Designing a minibinder against a halobacterial DAC domain-containing protein

Our target is a DAC domain-containing protein from Halobacteria, or possibly one domain of it.

Here is its sequence: MPTPASLDIDYQSHERVKKLIDILKFCLEDISLAFESWDEPYVTGPGLYFAIVSGHTVRNHADPMGANRWPVSTSRDVLDDVDSFYEATTEVARERDGAVVISVDGIVQEQMVRFHDYSSDPNQSTESRIQYADWMGSRHMSAADTSARPDAVTTMTLSAETGRVTVFDDGEYSTTPRDELYQAWQ

Our starting binder has 63 residues: MYEEFEKLWKELDEEERKVFFRIFNRKVEYLKRKFPDLSPEERIRKALAHAVRLFKFLRRLKQ

The two are predicted to dock like this:
Amino acid sequence: MPTPASLDIDYQSHERVKKLIDILKFCLEDISLAFESWDEPYVTGPGLYFAIVSGHTVRNHADPMGANRWPVSTSRDVLDDVDSFYEATTEVARERDGAVVISVDGIVQEQMVRFHDYSSDPNQSTESRIQYADWMGSRHMSAADTSARPDAVTTMTLSAETGRVTVFDDGEYSTTPRDELYQAWQ
Amino acid sequence: MYEEFEKLWKELDEEERKVFFRIFNRKVEYLKRKFPDLSPEERIRKALAHAVRLFKFLRRLKQ
């Protein structure tokens, strides 16, 4: 029988999931570029943590992040109105903490969360396949760890400290510092 | 920045211009609310830059 890893590859090849990933990445990159004060001392910029998951709930793997919720007055359907989603994302990036959980059909969970360590999950086979780097803070490490879960399609972060955008897939990452983003978007 | 806007605008049909204008206005209102100290000129520049980038992205998604 095919394994959960085979199912995860199928989700990422699905055209709808591919569009979802593209939209999320665009939002992170554009928000990073639109904030022009990264070099100012004592300034914290916009920060985001997205997790795309295949299940209906993450309650067994995450705790509510206090009162941090996706804005109720904006669209929770990423694919339906990208502009409205972008606007909500900019608000969350500046005013909320925690991971934004999004289902593979593009629906944002209202309650933002803090994921448990995957190494604490009794079903995890090894911790050594998760790549950590010395520039990573707690948000990055959580995103890397969570991306290795069988029910996680991908995770992504925008660093509130530097504007770096990172995409995590099965414990591996691809990262772009803000100055490289700026050059690529020219 | 106005150069990229002018190039894009010439390519847009009537319905596309409505979509672009909606994106632009939404960003203008956001900037007025969250960054009231921006000069009108900086607000327009930022809103145009955003609208150009988002509209181009949306066109790519349709393909």
């Amino acid at each position: 029988m095919p394994t959960p890893a085979s199912l995860d590859i199928d989700y990422q090849s699905h055209e709808r999931v591919k569009k979802l990933i593209d939209i999320l990445k665009f939002c992170l990159e554009d928000i990073s570029l639109a904030f022009e004060s990264w070099d100012e001392p004592y300034v914290t910029g916009p920060g985001l943590y997205f997790a795309i998951v295949s299940g209906h709930t993450v309650r067994n793997h995450a705790d509510p992040m206090g009162a941090n919720r996706w804005p109720v007055s904006t669209s929770r359907d990423v694919l339906d109105d990208v502009d409205s989603f972008y606007e909500a994302t900019t608000e969350v990036a500046r005013e909320r903490d925690g991971a934004v959980v999004i289902s593979v059909d593009g629906i944002v969970q209202e309650q933002m969360v803090r994921f448990h360590d995957y190494s604490s999950d009794p079903n995890q086979s090894t911790e050594s396949r998760i790549q950590y780097a010395d520039w990573m803070g707690s948000r990055h490490m959580s995103a890397a760890d969570t991306s290795a879960r069988p029910d996680a399609v991908t995770t992504m972060t925008l660093s509130a400290e530097t504007g770096r955008v990172t995409v995590f897939d099965d414990g591996e990452y691809s990262t772009t510092p803000r100055d490289e983003l700026y050059q690529a978007w020219q | 920045m106005y150069e990229e806007f002018e190039k894009l605008w010439k390519e847009l049909d009537e319905e596309e211009r409505k979509v672009f204008f909606r994106i632009f206005n939404r960003k203008v209102e956001y900037l007025k609310r969250k960054f009231p100290d921006l000069s009108p000129e900086e607000r327009i520049r930022k809103a145009l830059a955003h609208a150009v980038r988002l509209f181009k992205f949306l066109r790519r998604l349709k393909q």

The site lies mainly on the target's helical stretches from Lys19 to Ala34 and from Val82 to Glu91, with Asp81, Glu36, Trp185 and Gln186 alongside. It mixes acidic side chains with hydrophobic ones, and the binder meets it with its second and third helices. Every structure and binding effect here is predicted, and nothing has been measured. Each candidate makes one or more swaps in the baseline, the best design so far, and is compared with it.

Under K46I+F57I, interaction with the target is predicted to be strongly disfavoured. In the baseline, the binder's Lys46 forms a salt bridge with the target's Glu36, and its Phe57 rests on the target's Asp22, Ile23 and Phe26. Isoleucine supplies neither a charge nor a broad ring, so either loss could matter. The model cannot place this candidate reliably.

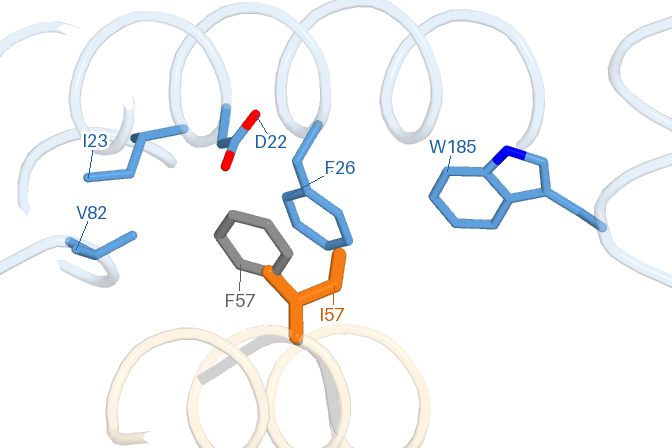
F57I laid onto the baseline pose, with the old side chain gray, the new one orange, and target residues including Asp22, Ile23 and Phe26 blue. Here and below, any dashes link polar atoms that lie close in one sampled model; the text follows the consensus of the predictions, so the two can differ.

With K34G+F57L, the modelled interaction is weakened. Glycine removes the salt bridge from the binder's Lys34 to the target's Glu95, and may loosen the second helix. Leu57 reaches the same target residues as phenylalanine did, but the pose shifts. New contacts, including a salt bridge from the binder's Lys27 to the target's Asp30, apparently fail to compensate.

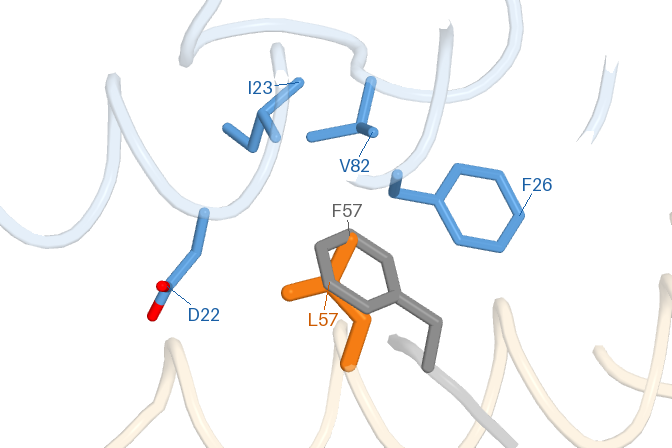
F57L beside the target's Asp22, Ile23, Phe26 and Val82.

The R26I+F35M variant is predicted to bind much worse. The binder's Arg26, on the second helix, forms salt bridges with the target's Asp83 and Glu87, whereas isoleucine only leans against Glu87. The binder's loop residue Phe35 merely grazes the target's Arg94, and methionine finds no lasting partner. The lost charge pairing is the likelier cause.

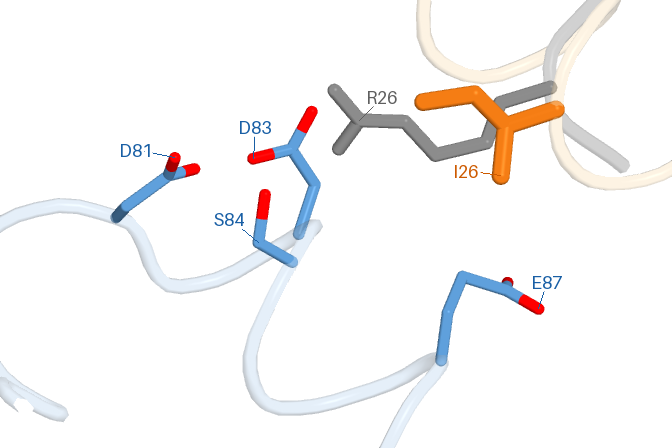
R26I with the target's Asp81, Asp83, Ser84 and Glu87.

Under I23Q+K46Q+R53A, the computed interaction is heavily disfavoured, and no dependable pose emerges. In the baseline, the binder's Ile23 touches the target's Asp83, Lys46 pairs with the target's Glu36, and Arg53 pairs with the target's Asp30 while lying against Trp185. Stripping positive charge from a helix facing acids is plausibly costly, though we cannot apportion the blame.

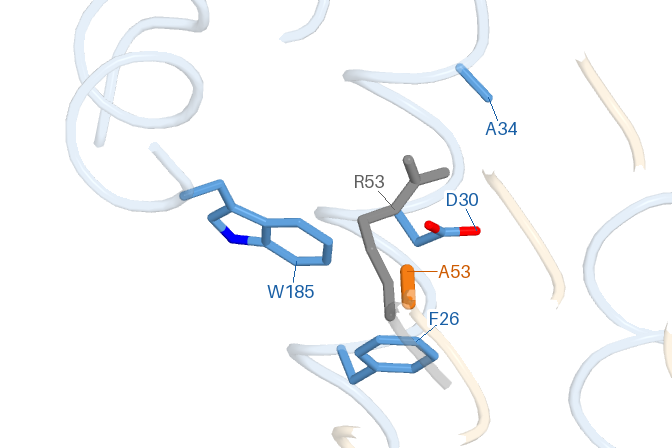
R53A near the target's Phe26, Asp30 and Trp185.

With L12I+Y30F+E41A, the predicted interaction is strengthened. Binder positions 12 and 41 make no persistent target contact before or after. On the second helix, Tyr30 only brushes the target, while Phe30 settles against the target's Glu87 and Thr90. Dropping the hydroxyl may let the ring sit closer, although no candidate tests that alone. The binder's Lys34 also gains a salt bridge to the target's Glu91, while some packing elsewhere is lost. All three swaps enter the baseline.

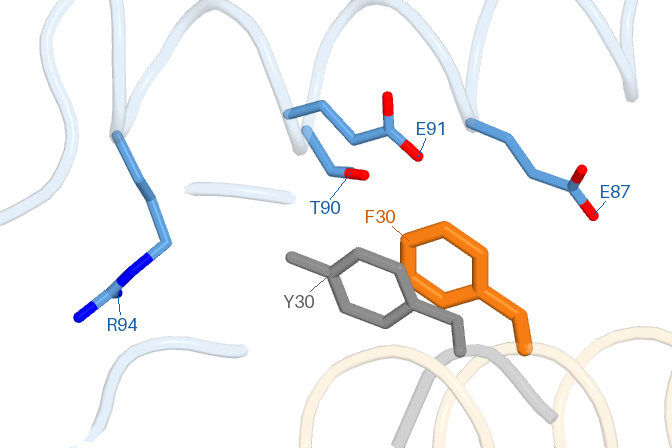
Y30F beside the target's Glu87, Thr90, Glu91 and Arg94.

The E4D+R26I+R60I variant is expected to bind far worse, and its placement is uncertain. The binder's Glu4 hardly reaches the target's Gln186, but Arg60 rests on the target's Trp185, and Arg26 now hydrogen-bonds to the target's Ser84 and pairs with Glu87. Isoleucine can make neither polar contact, which again casts suspicion on position 26.

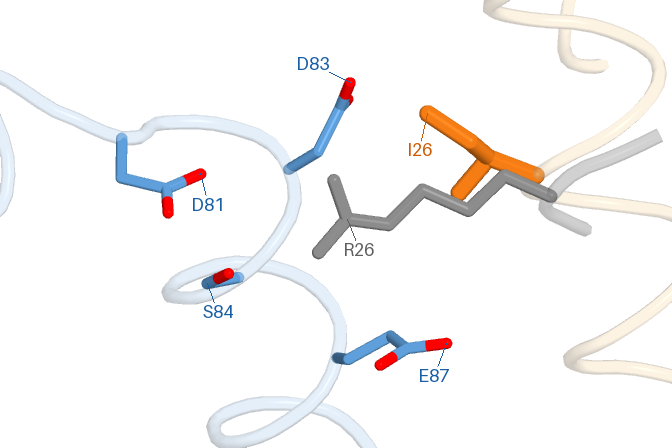
R26I near the target's Asp83, Ser84 and Glu87.

Under K27E+R45Q+R60N, interaction is predicted to be strongly disfavoured. The binder's Lys27 only skims the target's Tyr86, and its replacement puts a negative charge near the target's Glu87. Gln45 gives up arginine's salt bridge to the target's Glu36, and Asn60 leaves the target's Trp185. The binder's Arg26 also loses its pairing with Glu87. Each swap makes the binder less positive, probably a poor match for this acidic surface.

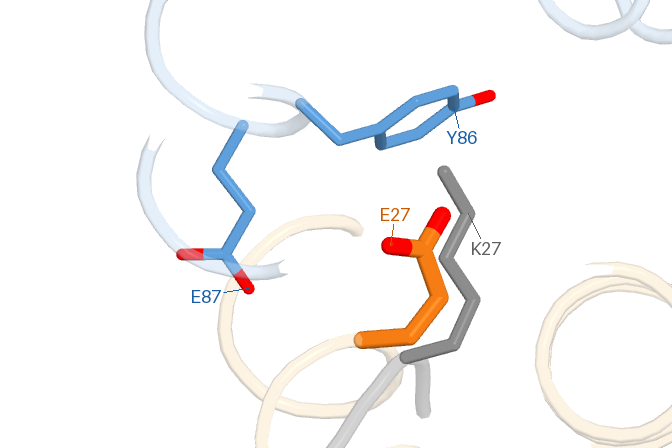
K27E next to the target's Tyr86 and Glu87.

With E4R+L54M, the modelled interaction is strengthened. On the first helix, Arg4 lies against the target's Gln186, which glutamate scarcely reached. On the third, Leu54 touches only the target's Phe26, whereas the longer, flexible Met54 also reaches Asp83 and Tyr86, perhaps filling the space between the target's helices. The binder's Arg33 gains salt bridges to the target's Glu87 and Glu91 too. Either swap could be responsible, and both are carried forward.

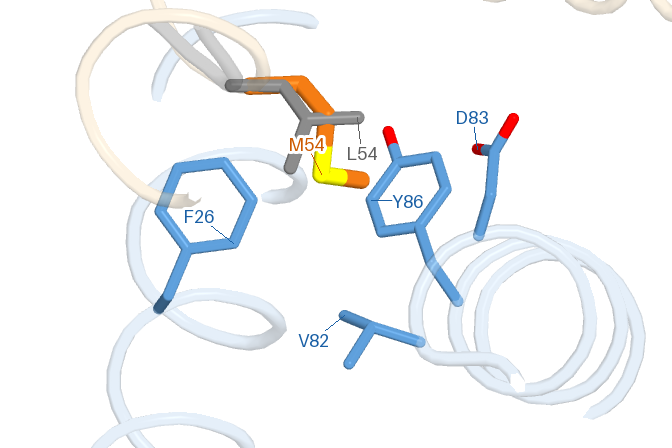
L54M among the target's Phe26, Val82, Asp83 and Tyr86.

The R26M+F57Y variant is predicted to bind much worse. The binder's Arg26 now pairs with the target's Asp81, Asp83 and Glu87 and hydrogen-bonds to Ser84; methionine keeps only a nonpolar contact with Asp83. Tyr57 retains the ring's packing and adds hydrogen bonds to the target's Asp22 and Ile23 backbone. Losing arginine seems the stronger explanation, so we cannot judge the tyrosine on its own.

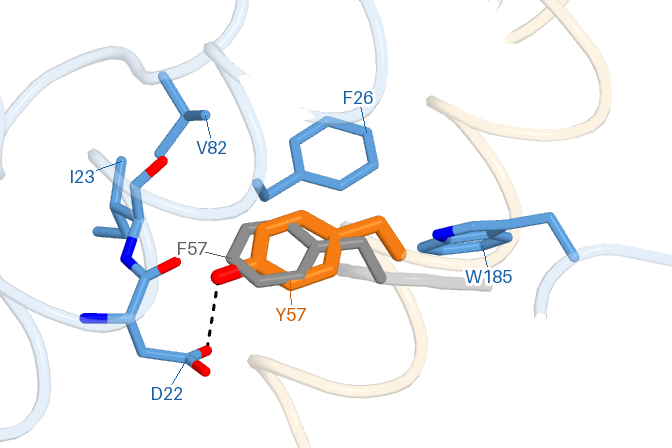
F57Y beside the target's Asp22, Ile23 and Phe26.

Under K27M, the computed interaction is favoured. The binder's Lys27 hydrogen-bonds to the target's Tyr86, while methionine packs against it, suggesting that this aromatic neighbour suits a flexible nonpolar partner. Elsewhere, the binder's Phe35 meets the target's Thr90, and Lys46 hydrogen-bonds to the backbone of the target's Ala34. The gain comes despite lost salt bridges from the binder's Arg33, and from its Arg26 to the target's Asp83. This lone swap joins the baseline.

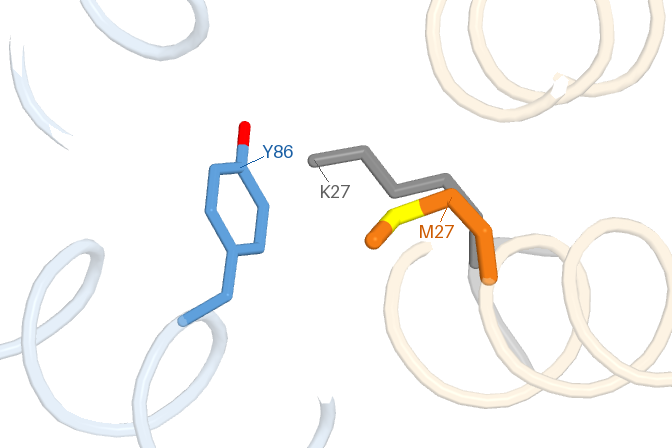
K27M beside the target's Tyr86.

With R53F, the predicted interaction is greatly weakened. The binder's Arg53 does double duty: it lies against the target's Phe26, Leu33 and Trp185, and its charged tip pairs with Asp30. With phenylalanine the pose shifts, putting the ring against the target's Glu87 and Thr90 instead, and the binder's Arg4 loses the target's Gln186. This single swap suggests that hydrophobic bulk cannot replace arginine's reach and charge.

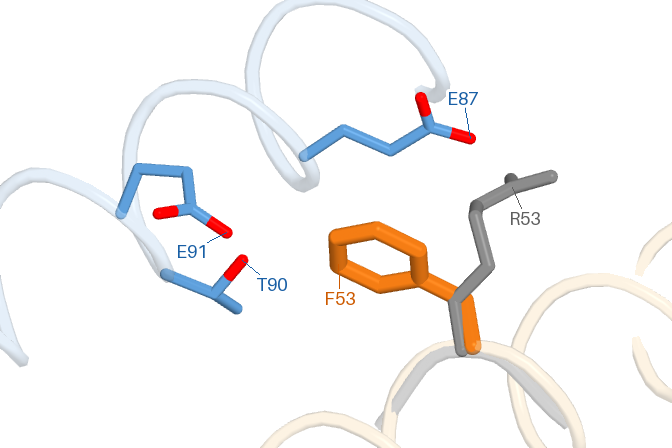
R53F, with the old binder laid onto the new pose, near the target's Glu87, Thr90 and Glu91.

The R4E+F30Y+F57L variant is expected to bind far worse, with no trustworthy pose. In the baseline, the binder's Arg4 hydrogen-bonds to the backbone of the target's Trp185 and Gln186, which glutamate cannot do in the same way. Tyr30 restores a hydroxyl where the ring meets the target's Glu87 and Thr90, and Leu57 offers less surface to the target's Ile23 and Phe26. Any of these could contribute.

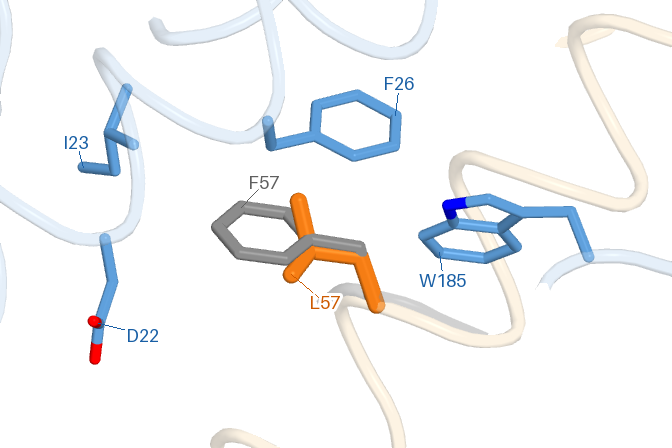
F57L laid onto the baseline pose, by the target's Asp22, Ile23 and Phe26.

Under M27I+K46M+R53M, interaction is predicted to be disfavoured. The binder's Ile27 still contacts the target's Tyr86. Met46, however, loses lysine's bonds to the target's Glu36 and Ala34 backbone. Met53 keeps arginine's hydrophobic neighbours and also touches the target's Glu29 and Asp30, but cannot form a salt bridge. With so much packing preserved, the missing charges are a reasonable explanation.

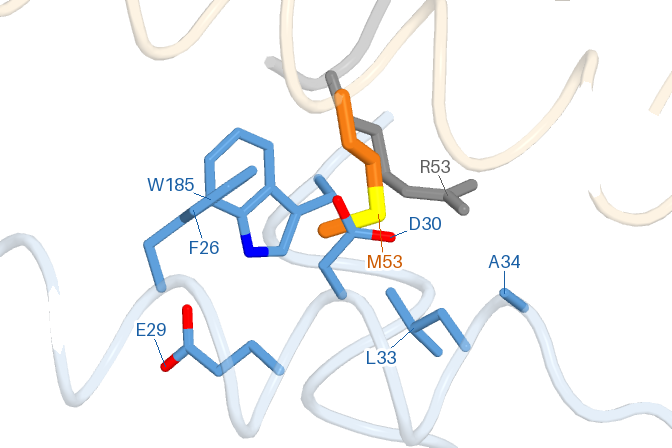
R53M among the target's Phe26, Glu29, Asp30, Leu33 and Trp185.

With R26E+L61V, the modelled interaction is weakened. The binder's Glu26 trades arginine's salt bridges for likely repulsion from the target's Asp83 and Glu87. The shorter Val61 loses leucine's contact with the target's Lys19 and Ile23, and just grazes Asp22. The contacts do not explain why this charge reversal fares less badly than candidates with a neutral residue at 26.

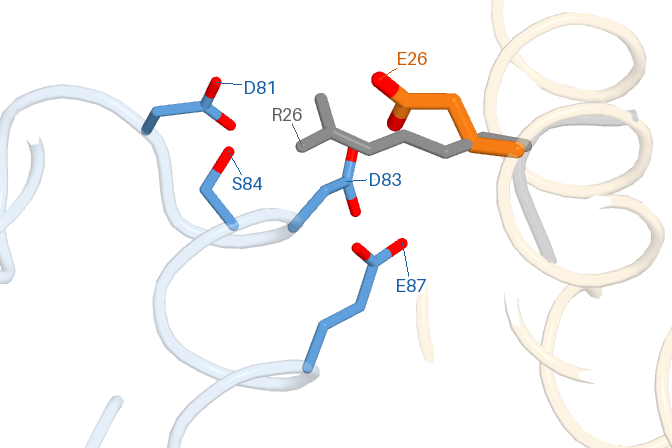
R26E facing the target's Asp81, Asp83, Ser84 and Glu87.

The R26I+R53M variant is predicted to bind much worse. The binder's arginines pair with separate acidic patches on the target, Asp81 and Glu87 on one side and Asp30 on the other. Neither replacement holds any stable contact. Since Met53 stays packed in the earlier candidate that retains Arg26, the two arginines may help hold each other's regions in place.

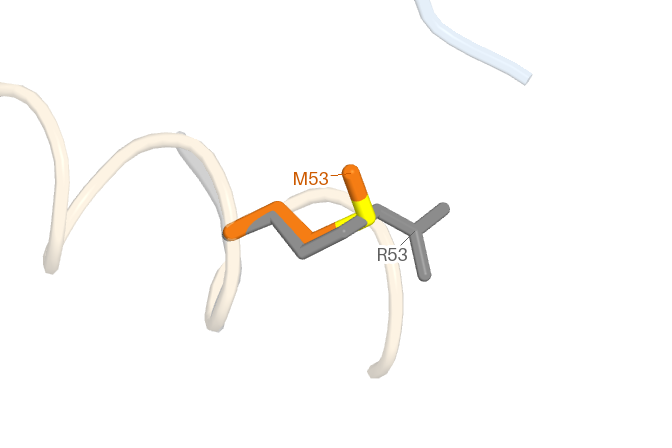
R53M, with the old binder laid onto the new pose and no target residue close enough to draw.

The best design overall is therefore the baseline carrying E4R+L12I+M27 from K27M, together with Y30F+E41A+L54M. It has a confidently modelled interface and is predicted to bind far better than the start.

Its sequence is: MYERFEKLWKEIDEEERKVFFRIFNRMVEFLKRKFPDLSPAERIRKALAHAVRMFKFLRRLKQ

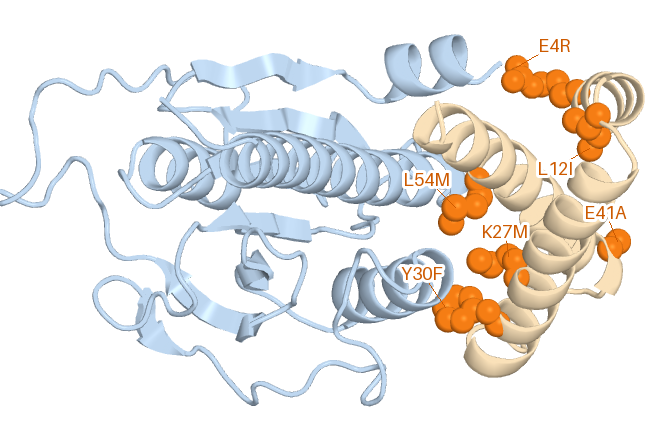
The final complex, with the target pale blue, the binder pale orange, and side chains that differ from the start as orange spheres.

So what does this target want? The predictions favour long, positive side chains facing its acids. Binder position 53 has the most direct evidence, with arginine pairing with the target's Asp30 while lying against Phe26, Leu33 and Trp185. Arginine at 26 serves the target's Asp81, Ser84 and Glu87, and every candidate replacing it fares worse, though always alongside other swaps. The binder's Arg45 and Lys46 meet the target's Glu36, and its Arg4 reaches the target's C-terminal backbone.

Between these charges, the predictions favour nonpolar packing. Methionine at binder position 27, against the target's Tyr86, is the one gain isolated by a single swap. Supported only in combination are the binder's Phe30 on the target's Glu87 and Thr90, Met54 between the target's Phe26 and Tyr86, and Phe57 and Leu61 around the target's Ile23. The changes to avoid, in these models, are neutralizing the binder's paired basic residues, placing acids near the target's Asp83 and Glu87, and probably shrinking the side chains at binder positions 57 and 61.